# Antibody Fv variants against a Flavobacteriales 2-iminobutanoate/2-iminopropanoate deaminase

The binder covered a surface of helices and adjoining loops on 2-iminobutanoate/2-iminopropanoate deaminase from Flavobacteriales, where hydrophobic side chains lay among charged and polar ones. All structures and binding effects here were computed and would need to be confirmed by experiment.

Target sequence: MKRKIINTKKSPAPIGPYNQAIYINNMLFISGQIALDPKSMKLNNKSIIDETHQVMINIKNILKESEMDFNNVVKASIFLSNMDLFKEVNNIYGSYFITGNEPARETIAVKTLPMNVNVEISIIASI

Starting Fv: VH: QVQLVQSGAEVKKPGASVKVSCKAFGYTFTSHLIHWVRQAPGQGLEWVGWINPRDGQTNYAQKFQGRVTMTRDTSISTAYMELSRLRSDDTAVYYCARNDNIEFALDIWGQGTMVTVSS VL: DIQMTQSPSSVSASVGDRVTIACRASESVGLLLNWYQQRPGKAPQLLIYAASNLASGVPSRFSGSGSGTDFTLTINSLQPEDFATYYCQQLNLKSSTFGGGTKLEIK

Numbering ran sequentially along each chain, with binder residues marked VH or VL. Each mutant was made from the running best, initially the starting Fv, and compared with it.

1. VL Val29 to Asp changed a CDR-L1 residue that grazed target His53. The mutant was predicted to lose affinity and was dropped. It could not be placed reliably on the target, but a charge may have disturbed a loop that valine helped to support.

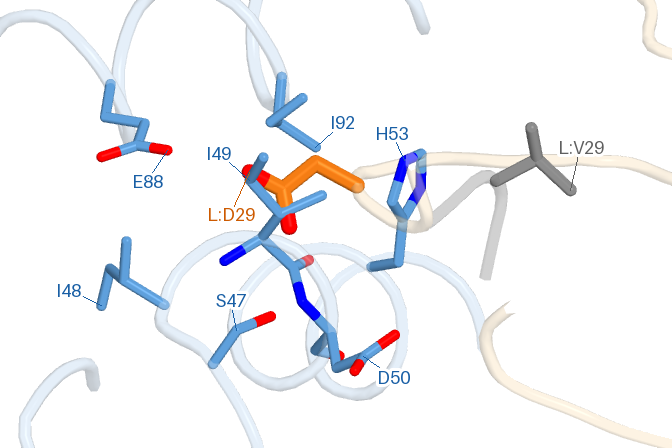
VL Val29 to Asp overlaid on the earlier pose near target Ile49, Asp50 and His53, with the old side chain gray, the new one orange and target residues blue. Each close-up shows one of several predicted models, with close polar atoms joined by dashes; the text follows the consensus of the predictions, so the two can differ.

2. VL Ser28 to Asn replaced a CDR-L1 serine that rested against target Ile49 and hydrogen-bonded to target Asp50. Predicted affinity decreased relative to the running best. No dependable pose emerged; the longer amide perhaps could not reproduce the hydroxyl's bond.

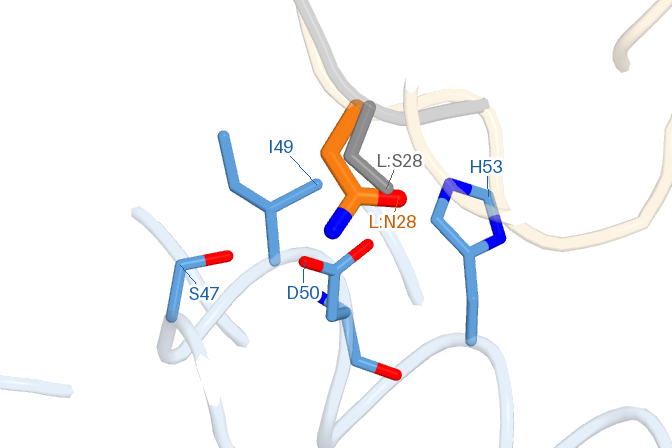
VL Ser28 to Asn overlaid on the earlier pose, with target Ile49 and Asp50.

3. VL Gly30 to Ser added a side chain where CDR-L1 lightly touched target His53. As modelled, the mutation weakened binding. The mutant's placement was uncertain, though the loop may have needed a backbone shape that glycine adopts most easily.

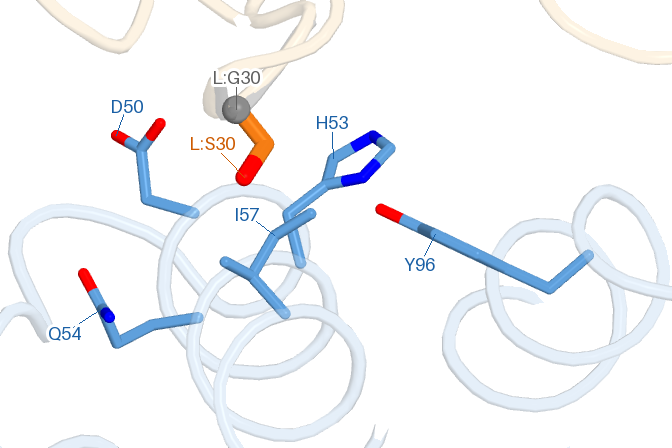
VL Gly30 to Ser overlaid on the earlier pose, with target Asp50, His53 and Gln54.

4. VL Asn92 to Arg altered a CDR-L3 residue lying against target Ser95. The mutant was expected to bind less strongly than the running best. Its contacts could not be assigned with confidence, but the long, charged arginine plausibly fitted poorly in a space suited to asparagine.

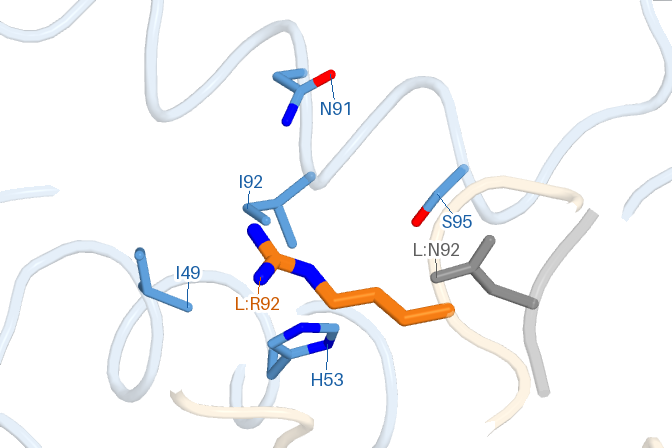
VL Asn92 to Arg overlaid on the earlier pose, with target Asn91, Ile92 and Ser95.

5. VH Asn101 to Tyr enlarged a CDR-H3 residue that brushed target Asp69 and Asn71. It appeared detrimental to predicted binding, so the starting Fv remained the running best. Without a reliable pose, crowding by the ring was only a possible explanation.

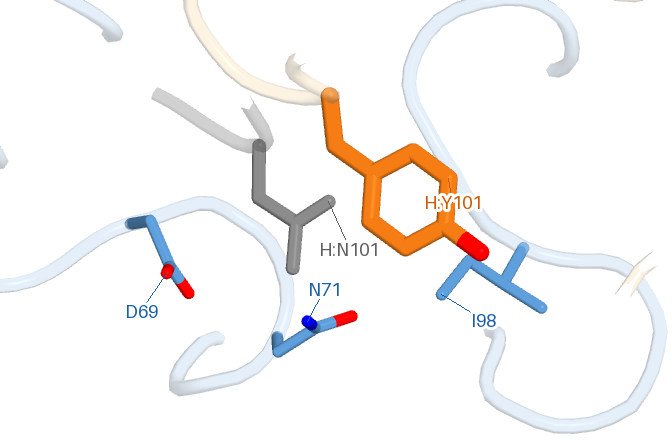
VH Asn101 to Tyr, with target Asp69, Asn71 and Ile98.

6. VH Ile102 to Gln replaced a CDR-H3 residue packed against target Lys64. The mutant was predicted to gain a great deal of affinity and became the running best. Glutamine kept that packing and added a hydrogen bond to the backbone of target Met68, although VH Gln57 lost contact with target Thr99. The gain probably came from the amide engaging a backbone group to which isoleucine's side chain could not bond.

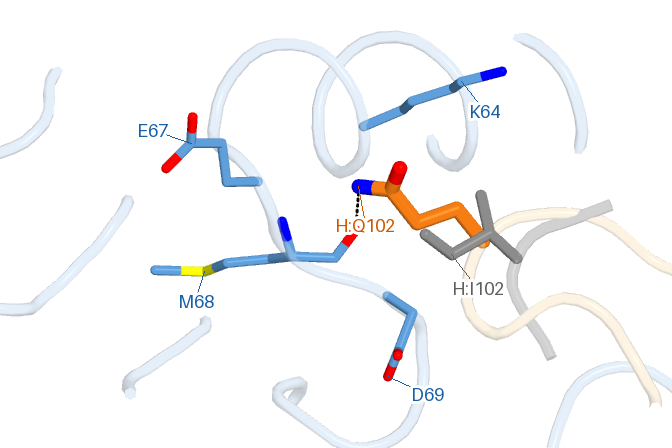
VH Ile102 to Gln, with target Lys64, Glu67 and Met68.

7. VH Asn101 to Glu changed a residue that now only skimmed target Asp69. Computed affinity fell sharply relative to the running best, and asparagine stayed. No trustworthy pose was obtained, but repulsion between glutamate and the target aspartate may have contributed.

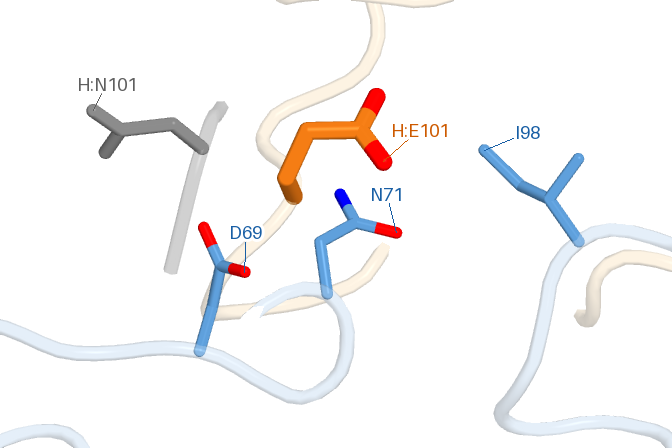
VH Asn101 to Glu, with target Asp69 and Asn71.

8. VL Asn53 to Asp altered a CDR-L2 residue in marginal contact with target Lys10. In the prediction, the mutation strengthened binding, and it was carried forward. Aspartate formed a salt bridge with that lysine, apparently turning a glancing contact into a useful one by adding charge without bulk.

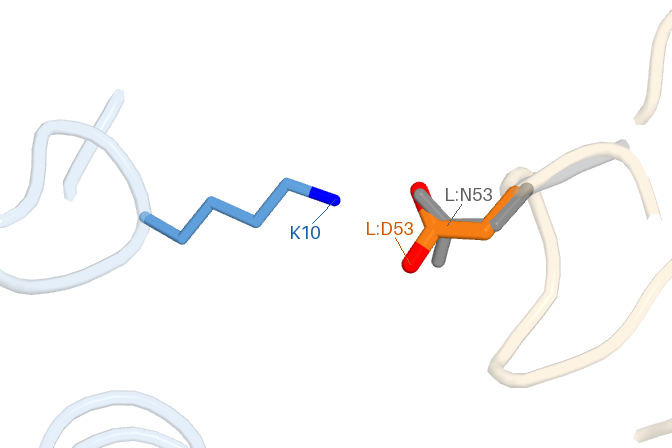
VL Asn53 to Asp, with target Lys10.

9. VL Leu93 to Tyr changed a CDR-L3 residue that lay against target Phe97 and Ile98 and shared a backbone-to-backbone hydrogen bond with target Ser95. The mutant was expected to bind more strongly than the running best and took its place. Tyrosine kept these contacts and also reached target Tyr96, while VH Glu103 picked up packing against target Lys64. The ring probably covered this hydrophobic stretch more fully.

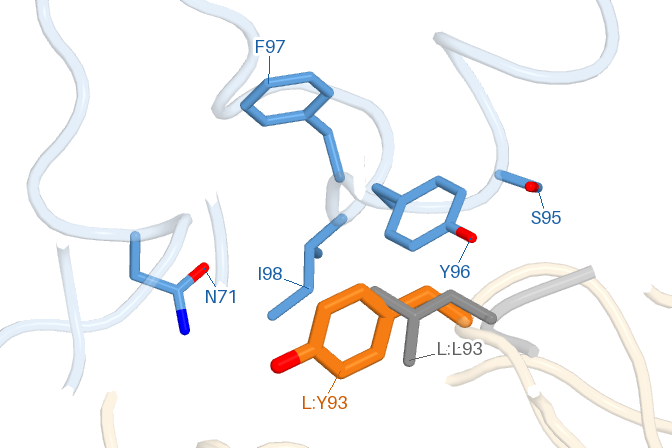
VL Leu93 to Tyr, with target Ser95, Tyr96, Phe97 and Ile98.

10. VH Arg54 to Lys exchanged a CDR-H2 residue that just reached target Asn101. It appeared inconsequential for predicted binding and was not kept. Lysine made no persistent target contact, while VL Tyr93 gained a hydrogen bond to target Asn71. The arginine's light contact had probably contributed little.

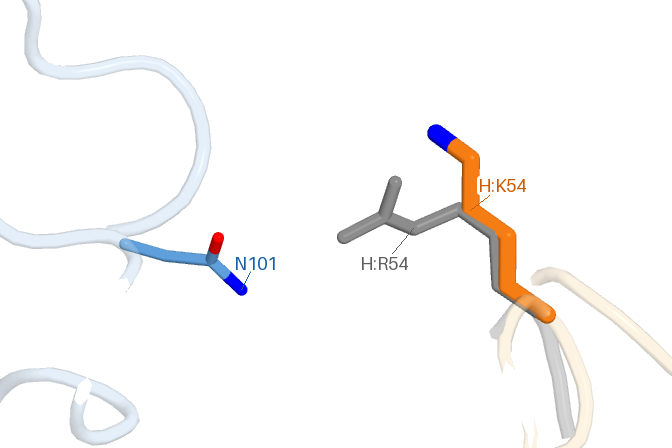
VH Arg54 to Lys, with target Asn101.

11. VL Gly30 to Tyr put a ring where glycine had grazed target His53. The mutant was predicted to lose much affinity. Tyrosine hydrogen-bonded to target Asn44 and Gln54, and packed against them and target Asp50, His53 and Ile57; VH Leu33 also gained contact with target Ile98. These added contacts did not explain the loss, which may have reflected strain in a loop deprived of its glycine.

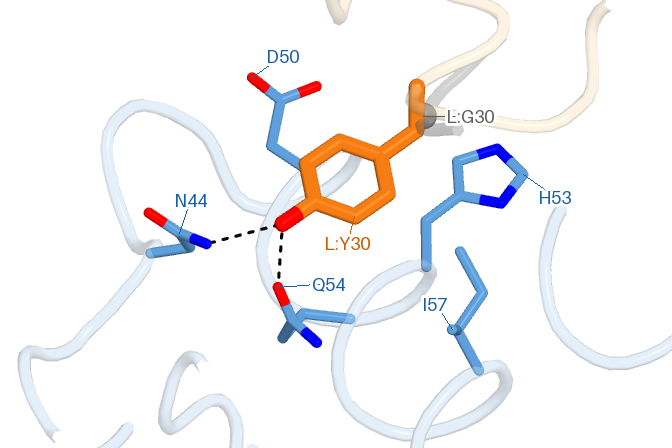
VL Gly30 to Tyr, with target Asn44, His53 and Gln54.

12. VH Glu103 to Asp shortened a CDR-H3 residue that formed salt bridges with target Lys60 and Lys64 and leaned on the latter. Computed affinity roughly matched the running best, which kept glutamate. Aspartate preserved these interactions, and VL Tyr93 gained a hydrogen bond to target Asn71. Negative charge seemed to matter more than reach.

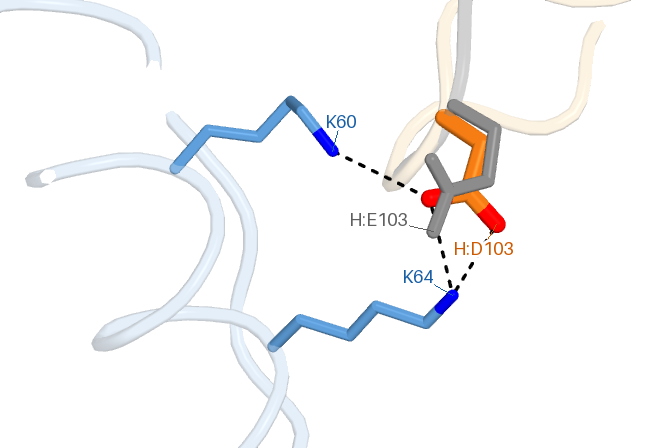
VH Glu103 to Asp, with target Lys60 and Lys64.

13. VL Tyr49 to Phe removed the hydroxyl from a framework residue that brushed target Lys64. As modelled, the mutation left binding about as it was, and tyrosine stayed. Phenylalanine made the same faint contact, suggesting that the hydroxyl added little.

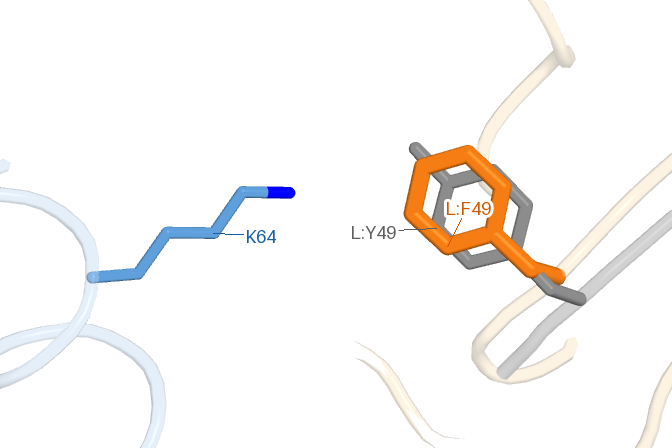
VL Tyr49 to Phe, with target Lys64.

14. VL Leu31 to Tyr enlarged a CDR-L1 residue resting on target Ile57. The mutant was expected to bind about as strongly as the running best and was not adopted. Tyrosine retained that contact and added packing and a hydrogen bond with target Gln54. The cost of removing water from the polar groups may have offset the new bond.

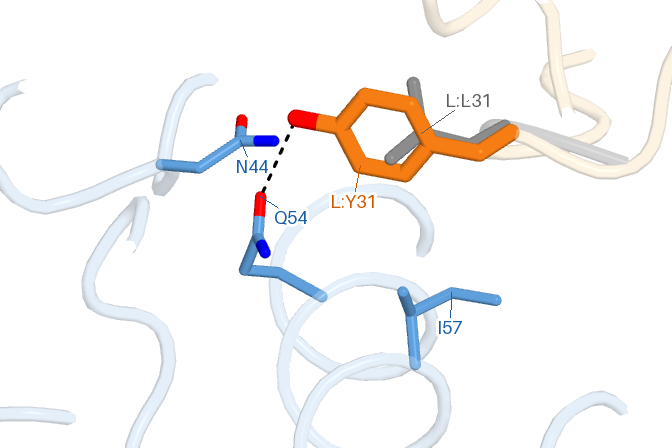
VL Leu31 to Tyr, with target Gln54 and Ile57.

15. VL Gly30 to Thr introduced a branched side chain at the light contact with target His53. It appeared highly detrimental to predicted binding. The Fv took a different pose, with threonine against target Asp50. Together with the serine and tyrosine mutants, this suggested a need for glycine's backbone freedom or small size.

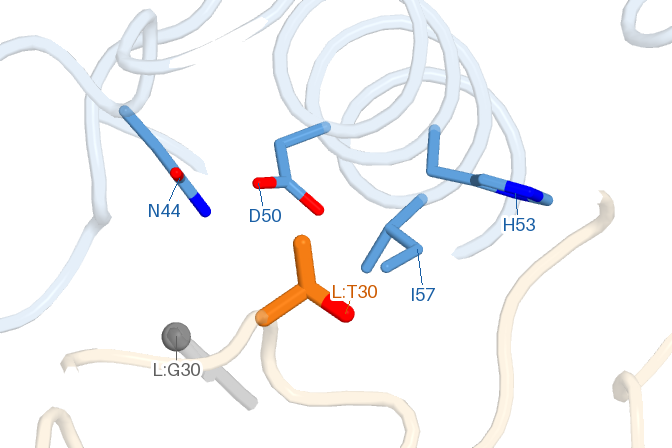
VL Gly30 to Thr, with the old binder overlaid on the new pose near target Asp50 and His53.

16. VL Tyr93 to Glu replaced the residue that packed along target Tyr96, Phe97 and Ile98 and bonded through its backbone to target Ser95. The mutant was predicted to lose affinity, so tyrosine stayed. All these contacts persisted, and VH Leu33 gained one with target Ile98. The likely cause was therefore chemical, with a carboxylate suiting the hydrophobic patch less well than a ring.

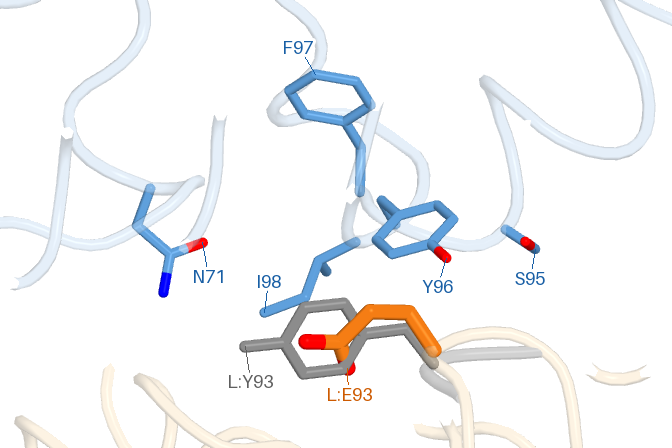
VL Tyr93 to Glu, with target Ser95, Tyr96, Phe97 and Ile98.

17. VH Arg54 to Tyr changed the CDR-H2 residue that skimmed target Asn101. Computed affinity decreased greatly relative to the running best. Tyrosine lay against target Thr99, and VH Gln102 lost its packing against target Lys64. Since lysine had been tolerated, either the rigid ring or the loss of positive charge may have unsettled the interface.

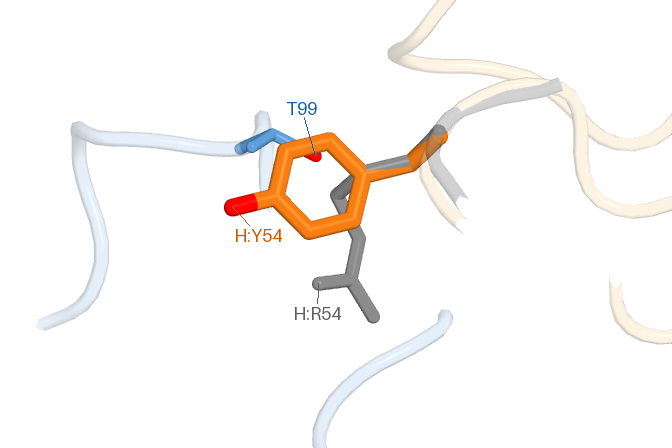
VH Arg54 to Tyr, with the old binder overlaid on the new pose near target Thr99.

The best design overall was mutant 9, which carried VH Ile102 to Gln, VL Asn53 to Asp and VL Leu93 to Tyr. It was predicted to bind far better than the starting Fv, and its interface was modelled with confidence.

Final Fv: VH: QVQLVQSGAEVKKPGASVKVSCKAFGYTFTSHLIHWVRQAPGQGLEWVGWINPRDGQTNYAQKFQGRVTMTRDTSISTAYMELSRLRSDDTAVYYCARNDNQEFALDIWGQGTMVTVSS VL: DIQMTQSPSSVSASVGDRVTIACRASESVGLLLNWYQQRPGKAPQLLIYAASDLASGVPSRFSGSGSGTDFTLTINSLQPEDFATYYCQQLNYKSSTFGGGTKLEIK

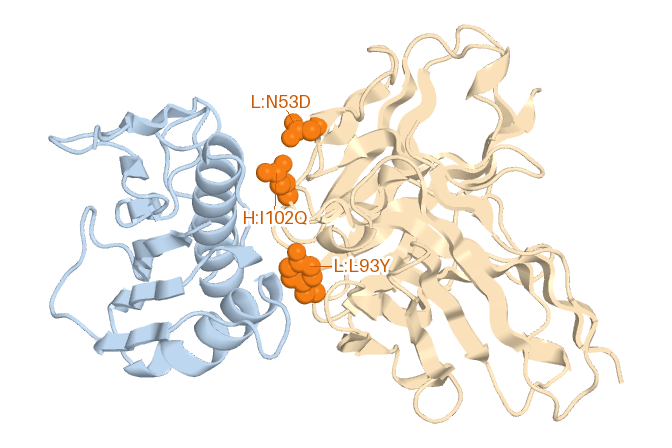
The final complex, with the target pale blue, the binder pale orange and side chains that differ from the start as orange spheres.

The predictions favored an interface carried by CDR-H3, CDR-L3 and CDR-L1. In CDR-H3, this meant VH Gln102 bonding to the backbone of target Met68, either acidic residue at VH 103 facing target Lys60 and Lys64, and VH Phe104 against target Lys60, Phe70 and Tyr96. In VL, they favored an aromatic ring at 93 along target Tyr96 through Ile98, a small hydroxyl at 28 for target Asp50, and leucine or tyrosine at 31 over target Ile57. An acid at VL 53 near target Lys10 also helped, although its salt bridge was not among the final model's main contacts.

The predictions disfavored every tested replacement of VL Gly30 and VH Asn101, the charged residues tried at VL 29, 92 and 93, and tyrosine in place of a flexible, basic residue at VH 54. Lightly contacting positions were thus not always free to change, and added contacts alone did not ensure stronger predicted binding.